Student: One methionine on a helix of the target is ringed by nanobody side chains in the starting model. The target is an antibiotic biosynthesis monooxygenase from Bacteroidota, and these are the sequences.

Target: MSLPKNNFYAVIFSSTKNDTLEGYAEMDEITMNLAKEQPGYLGYESVNHENKGIFISYWESMDAIENWRKNATHQMAKSNAKNWYKRYLSQICLVESSHLFEKE

Starting nanobody: EVQLVESGGGLVQAGGSLRLSCAASGSFENMLFVGWYRQAPGKQRVVVASINKKGGIDYSNSVKGRFTISRDNAKNTVYLQMNSLKPEDTAVYYCWLLRKKGSSYWGQGTQVTVSS

Folding the sequences together gives this model.
């Protein structure tokens, strides 16, 4: 994943899942694959531990995020989110600076 | 390959009812969701009702209690019963189907006009 150093957006989705997740895995896979094809998509990071998850998607602009919000498949996923999660929080953040270190 | 054909739109007075139908030319096999979207003039197309493979149903807040989605699997048809219609329900209504692996299909839309 190669990100700009600044002036891009992170959408942070923090969640706690329900005990019942009918359809979640398949819809999650579909929406992830579609997101990768959206204009302005830059990548994502995610971690899961037990029933908690943090997903961060990266976008070039607010317009890119808004266009993704309008996507029919994404709308369907969001309308069903209350069936999969006990709690979730979505935050849109401007990334003003970055520092990357990778060990060779 | 699936084609979707909506019908049942028209002009109705506020407080009235309409029933929309969406006939699929192909099987509902491997369907994840089928639903209704609407687009008012100058607005984005938004979801109003959906039904999943197992029969789970969801509604947007703007139509909850007034609209009812249902499905007849033998006829490969989805219905939207719209009651207590308001002028703000005026829109083109589209049927949409999502299948396994992410393929999705739109109908051509049917106009609903609610006069005051």
């Amino acid at each position: 994943m190669s990100l700009p150093k600044n002036n891009f957006y992170a959408v942070i989705f923090s969640s706690t899942k329900n005990d019942t997740l009918e359809g979640y895995a398949e819809m999650d896979e579909i929406t992830m694959n579609l997101a990768k094809e959206q204009p302005g998509y830059l990548g994502y990071e995610s971690v899961n531990h037990e029933n908690k998850g943090i997903f961060i998607s990266y976008w070039e602009s607010m317009d890119a995020i808004e266009n993704w919000r309008k996507n029919a498949t994404h709308q369907m996923a969001k309308s069903n989110a209350k069936n999969w999660y006990k709690r979730y929080l979505s935050q849109i953040c401007l990334v003003e600076s970055s520092h990357l270190f990778e060990k060779e | 390959e699936v084609q979707l054909v909506e019908s049942g739109g028209g002009l109705v007075q506020a407080g009235g009812s309409l029933r929309l139908s969406c006939a699929a030319s192909g099987s509902f096999e491997n369907m994840l969701f089928v639903g209704w979207y609407r687009q008012a003039p100058g607005k984005q197309r938004v979801v109003v009702a959906s039904i999943n493979k197992k029969g789970g149903i969801d509604y947007s807040n703007s139509v909850k209690g007034r609209f009812t989605i249902s499905r007849d699997n033998a006829k490969n048809t989805v219905y939207l019963q719209m009651n207590s219609l308001k002028p703000e329900d005026t829109a083109v209504y589209y049927c949409w189907l999502l299948r396994k692996k992410g393929s999705s299909y739109w109908g051509q839309g049917t106009q609903v006009t609610v006069s005051s």

Tutor: That is the target's Met76, surrounded by the binder's Phe33, Tyr37, Ser50 and Trp96. Nanobody numbering here simply follows the chain. Every structure and outcome is inferred by computation, not measured. Each design is compared with the parent sequence, meaning the best one so far.

Student: Can I order S50G, in CDR2, without worrying about losing predicted binding?

Tutor: No, predicted binding drops sharply. Ser50 rests against the target's Met76, and with glycine there is no reliable model of the complex. Glycine removes that side chain and loosens the backbone, either of which could matter.

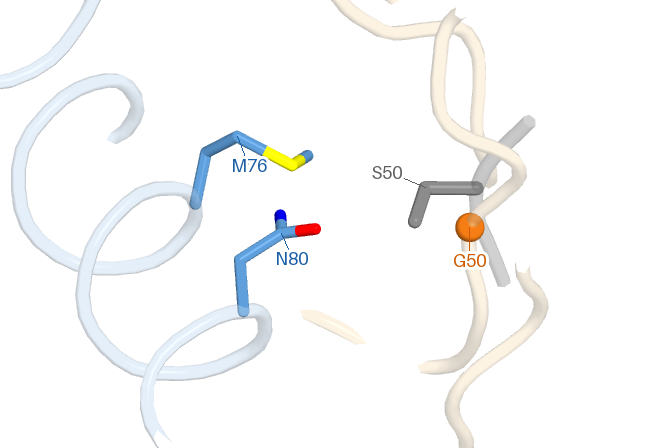
S50G near the target's Met76 and Asn80, with the old side chain gray, the new one orange and target residues blue. Each close-up shows one of several predicted models, with close polar atoms joined by dashes; the text counts only contacts that most of the models share.

Student: Relative to the parent sequence, would L98A in CDR3 be expected to raise or lower binding?

Tutor: It is predicted to lower it by a lot. Leu98 makes a hydrophobic contact with the target's Met27, and the alanine design finds no convincing placement. A methyl group is probably too short to cover that methionine.

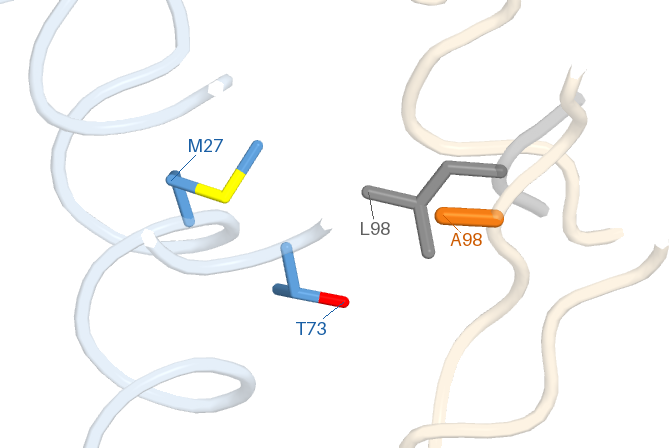
L98A with the target's Met27 and Thr73.

Student: Is G102Y, also in CDR3, predicted to let the binder engage the target more strongly?

Tutor: No, less strongly, by prediction. Gly102 only grazes the target's Ile30, whereas tyrosine lies against Glu29 and Ile30 and hydrogen-bonds to Glu29. The added contacts don't explain the loss, though the loop may depend on glycine's flexibility.

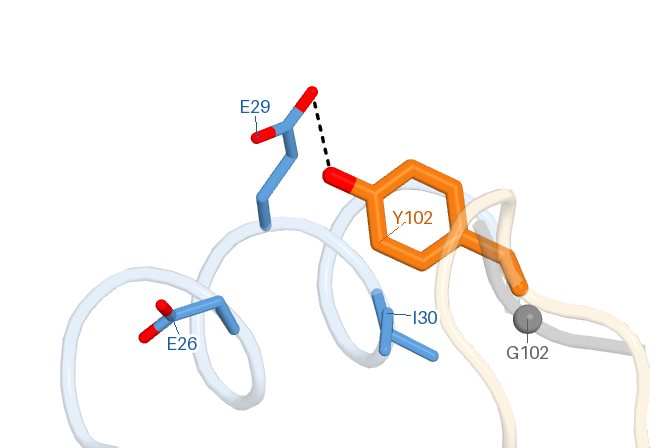
G102Y with the target's Glu26, Glu29 and Ile30.

Student: Is K54Q in CDR2 safe to order?

Tutor: No, binding is expected to drop steeply. Lys54 leans on Glu22 in a target loop, and with glutamine the binder's position becomes uncertain. The edit removes a positive charge beside an acid, but one substitution cannot establish that as the cause.

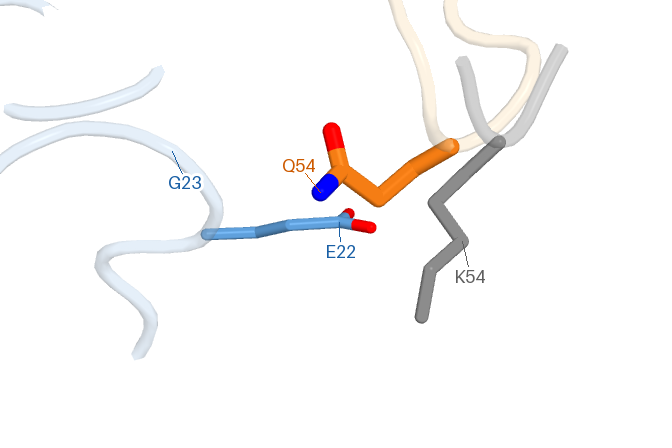
K54Q laid onto the parent's pose, with the target's Glu22 and Gly23.

Student: Would K54H be expected to raise or lower binding?

Tutor: Neither; it is predicted to leave binding about unchanged. Histidine sits against the target's Glu22 as lysine does. Since histidine is mostly neutral, a full positive charge seems unnecessary here.

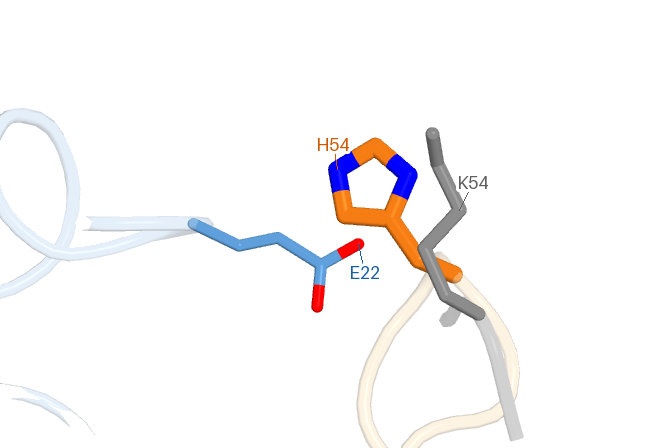
K54H with the target's Glu22.

Student: Is G102L expected to give a stronger grip?

Tutor: No, a weaker one is predicted. Where glycine hardly reaches the target's Ile30, leucine meets Ile30, Asn33 and Leu34. Two different bulky residues add contacts and still fare worse, which suggests that the loop's shape matters more than the extra surface.

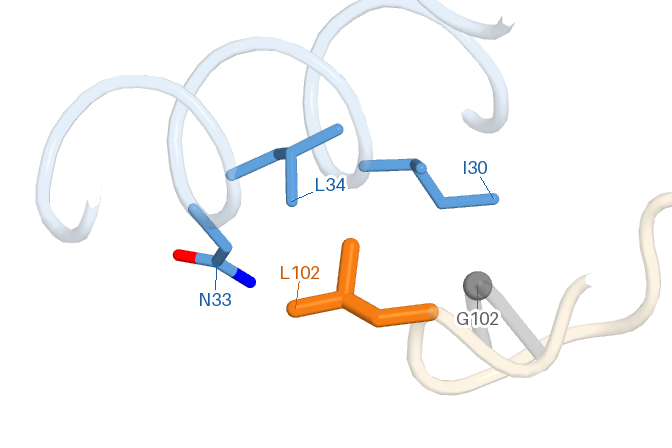
G102L with the target's Ile30, Asn33 and Leu34.

Student: Can I make F33L in CDR1 without losing predicted binding?

Tutor: No, computed binding drops. The binder's Phe33 spans the target's Met27, Met76 and Asn80, while leucine keeps only Met76. Aromatic rings sit well against methionine sulfur, and this one apparently has the reach to bridge two helices.

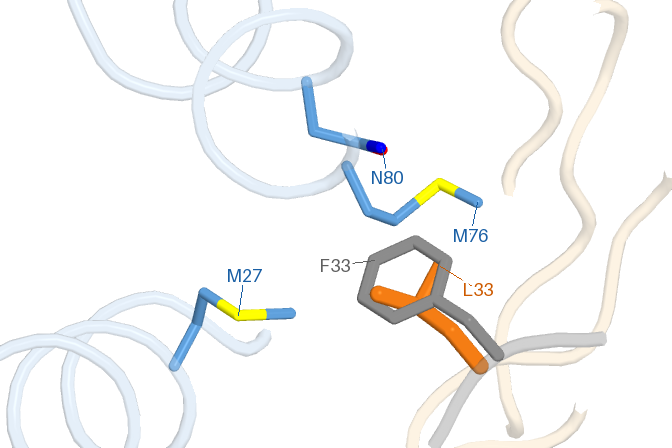
F33L with the target's Met27, Met76 and Asn80.

Student: Which way would D58Y in CDR2 move predicted binding?

Tutor: Neither way, most likely. Asp58 forms a salt bridge with the target's Lys82, and tyrosine trades it for contact with Ser79. Either the new contact compensates or the bridge contributes little.

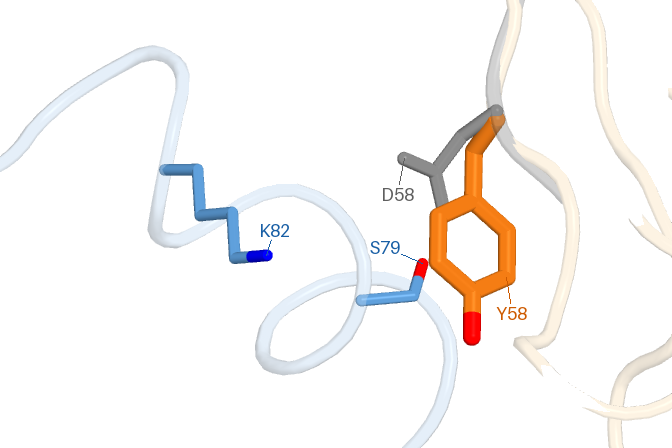
D58Y with the target's Ser79 and Lys82.

Student: Is S50F expected to make the binder engage more strongly?

Tutor: No, far less strongly in the prediction. Serine fits against the target's Met76, but phenylalanine yields no dependable complex. There is probably too little room for a ring so close to the helix.

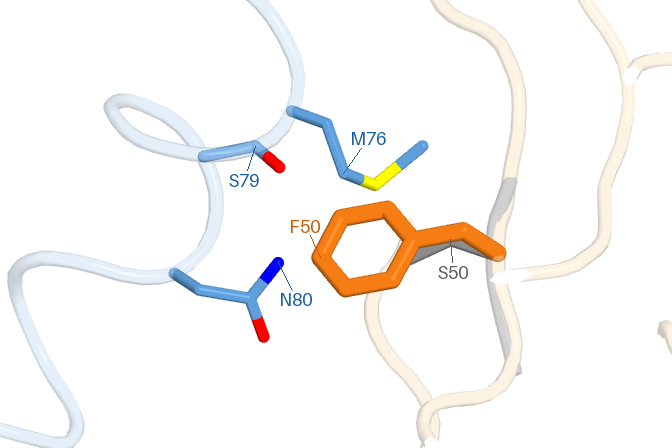
S50F laid onto the parent's pose, with the target's Met76, Ser79 and Asn80.

Student: Can I order S50T without worry?

Tutor: No, a large drop is predicted. Threonine keeps the hydroxyl and adds just a methyl group beside the target's Met76, yet the binding mode is again unresolved. With glycine and phenylalanine also faring badly, I infer a snug space that needs serine's particular size and shape.

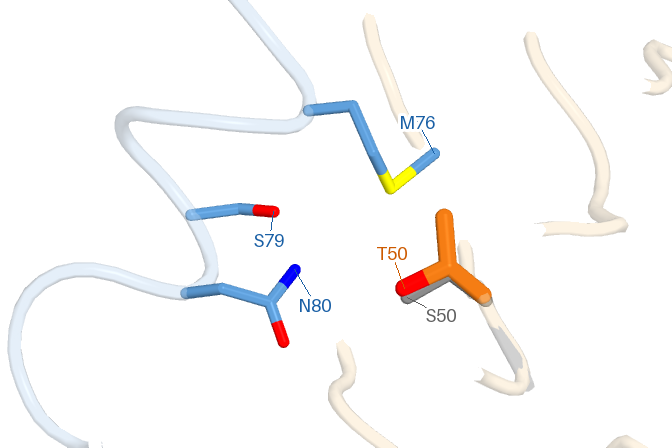
S50T laid onto the parent's pose, with the target's Met76, Ser79 and Asn80.

Student: Would K54I be expected to raise or lower binding?

Tutor: Neither; predicted binding stays about level. Isoleucine keeps lysine's contact with the target's Glu22 despite having no charge or polar group. Simple packing may suffice, although the contacts don't explain why glutamine does so poorly.

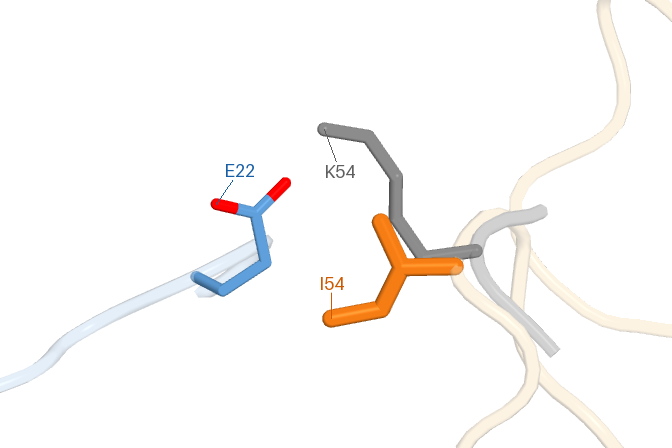
K54I with the target's Glu22.

Student: Will D58G strengthen the modelled interaction?

Tutor: No, it should be about as strong in the model. The salt bridge to the target's Lys82 goes, and glycine merely brushes Ser79 and Asn80. Elsewhere, the binder's Phe33 gains contact with Trp84 and its Ser50 hydrogen-bonds to Asn80, so small adjustments may offset the loss.

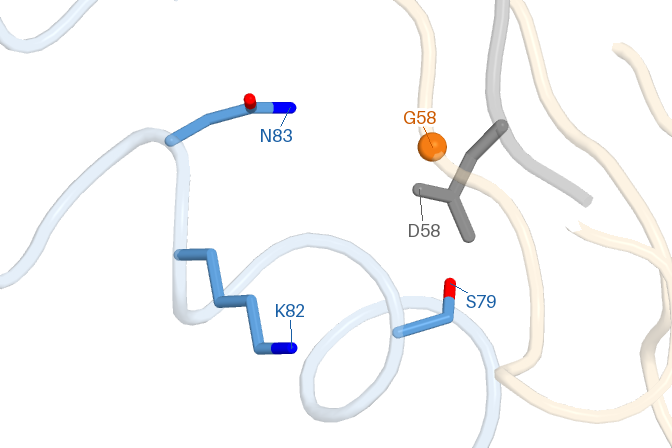
D58G with the target's Ser79, Lys82 and Asn83.

Student: Can I order F33Y without losing predicted binding?

Tutor: Yes, predicted binding improves, and this becomes the parent sequence. Tyrosine touches the same target residues as phenylalanine: Met27, Met76 and Asn80. Its hydroxyl may suit the polar surroundings of Asn80, but no new hydrogen bond appears, so the contacts leave the gain unexplained.

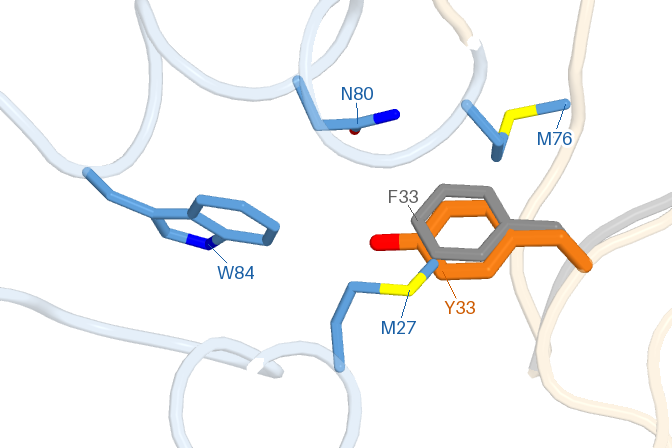
F33Y with the target's Met27, Met76, Asn80 and Trp84.

Student: Relative to this parent sequence, would L98R be expected to raise or lower binding?

Tutor: It is predicted to lower it greatly. Leu98 now lies against the target's Met27 and Thr73, and arginine leaves no trustworthy pose. Burying a long, charged side chain there would be costly. Together with the alanine result, this points to a need for a medium-sized hydrophobic residue.

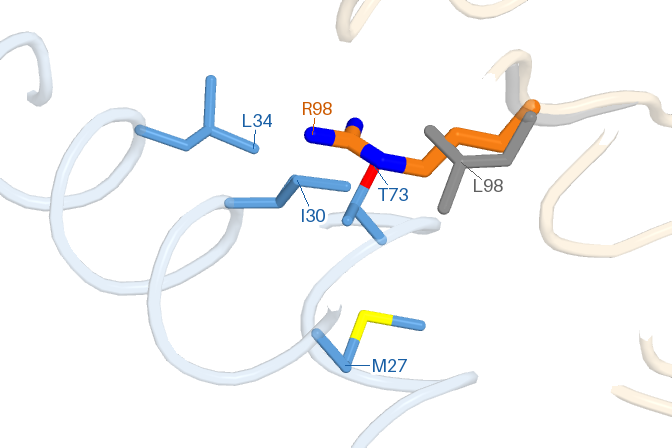
L98R laid onto the parent's pose, with the target's Met27, Ile30, Leu34 and Thr73.

Student: Is R99N in CDR3 expected to let the binder engage more strongly?

Tutor: Yes, more strongly by prediction, so it joins F33Y in the parent sequence. Both arginine and asparagine only skim the target's Ile30, while the binder's distant Val47 gains packing against Gln75. The local contacts don't account for the benefit, which may come from how CDR3 settles.

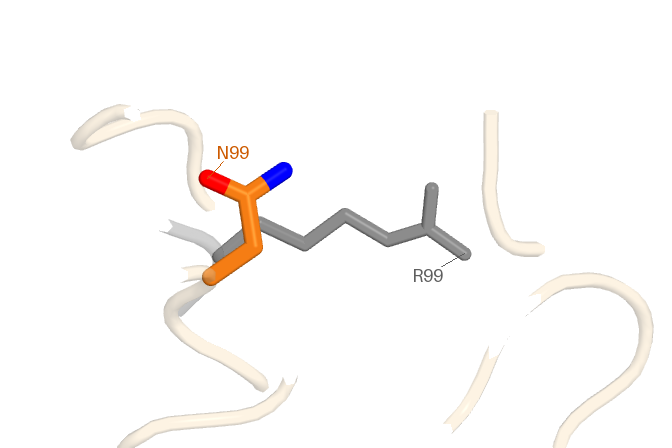
R99N, with no target residue close enough to be drawn.

Student: Is W96L in CDR3 safe to order?

Tutor: No, binding is expected to drop. Trp96 covers the target's Ala72, Thr73 and Met76. Leucine loses Thr73 and scarcely reaches the other two, so hydrophobicity alone seems insufficient without the broad ring.

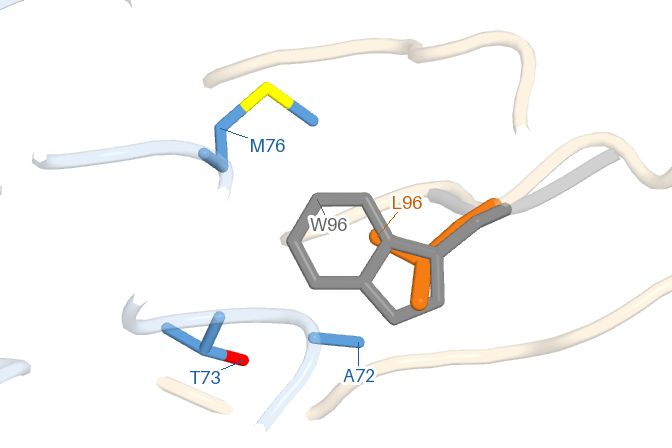
W96L with the target's Ala72, Thr73 and Met76.

Student: Would N52K in CDR2 be predicted to raise or lower binding?

Tutor: Lower it, by prediction. Asn52 has only a glancing contact with the target's Glu22. Lysine hydrogen-bonds to Asn80 instead, but the binder's neighbouring Lys53 loses the salt bridge it makes with Glu26 in the parent sequence. A third consecutive lysine may shift the loop, costing more than the new bond provides.

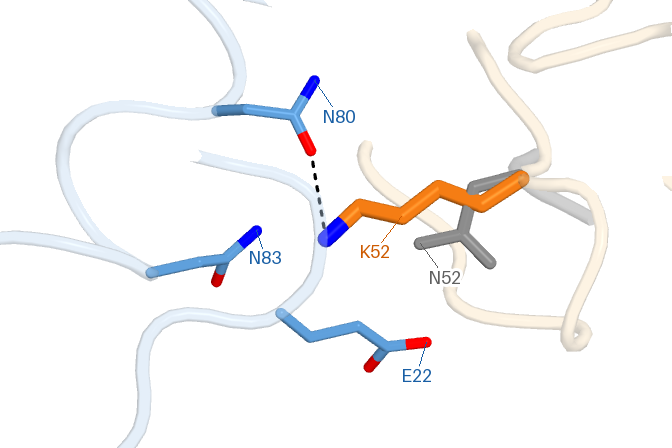
N52K with the target's Glu22, Asn80 and Asn83.

Student: Is D58N expected to make the binder engage more strongly?

Tutor: No, about as strongly, as modelled. Asparagine exchanges the salt bridge with the target's Lys82 for hydrogen bonds to Asn80 and Asn83, and the binder's Val47 loses its packing against Gln75. As with tyrosine and glycine, the bridge looks dispensable, but replacing it brings no gain, so Asp58 stays.

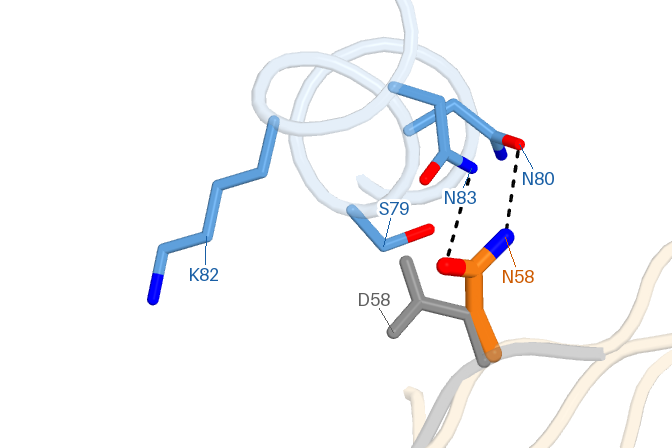
D58N with the target's Ser79, Asn80, Lys82 and Asn83.

Student: Which design comes out best overall?

Tutor: The one carrying F33Y+R99N. It is predicted to bind far better than the start, and its interface is modelled with confidence.

Final nanobody: EVQLVESGGGLVQAGGSLRLSCAASGSFENMLYVGWYRQAPGKQRVVVASINKKGGIDYSNSVKGRFTISRDNAKNTVYLQMNSLKPEDTAVYYCWLLNKKGSSYWGQGTQVTVSS

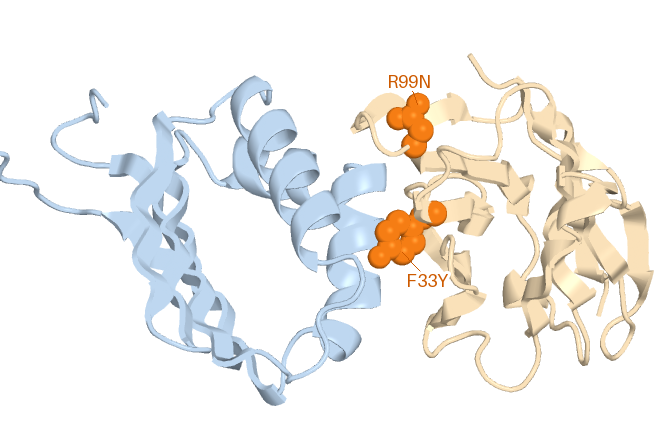
The final complex, with the target pale blue, the binder pale orange and the side chains changed by F33Y+R99N as orange spheres.

Student: So what does this target want from a binder?

Tutor: The predictions favor close, mostly hydrophobic coverage of its Met76 and Met27. On the binder, that means an aromatic ring at 33, preferably tyrosine, with serine at 50, tryptophan at 96 and leucine at 98. The framework also holds the target's helix: Tyr37 hydrogen-bonds to the backbone of Ala72, and Arg45 and Val47 use their backbones to bond with Gln75. Those positions are not varied, so their importance is untested.

Around this core, the predictions favor asparagine over arginine at binder position 99, glycine at 102, and asparagine at 52, which leaves Lys53 paired with the target's Glu26. Position 58 tolerates varied side chains, and 54 accepts lysine, histidine or isoleucine but not glutamine. The predictions argue against shrinking the core side chains, resizing Ser50, putting arginine at 98, or adding bulk at 102 just to gain contacts.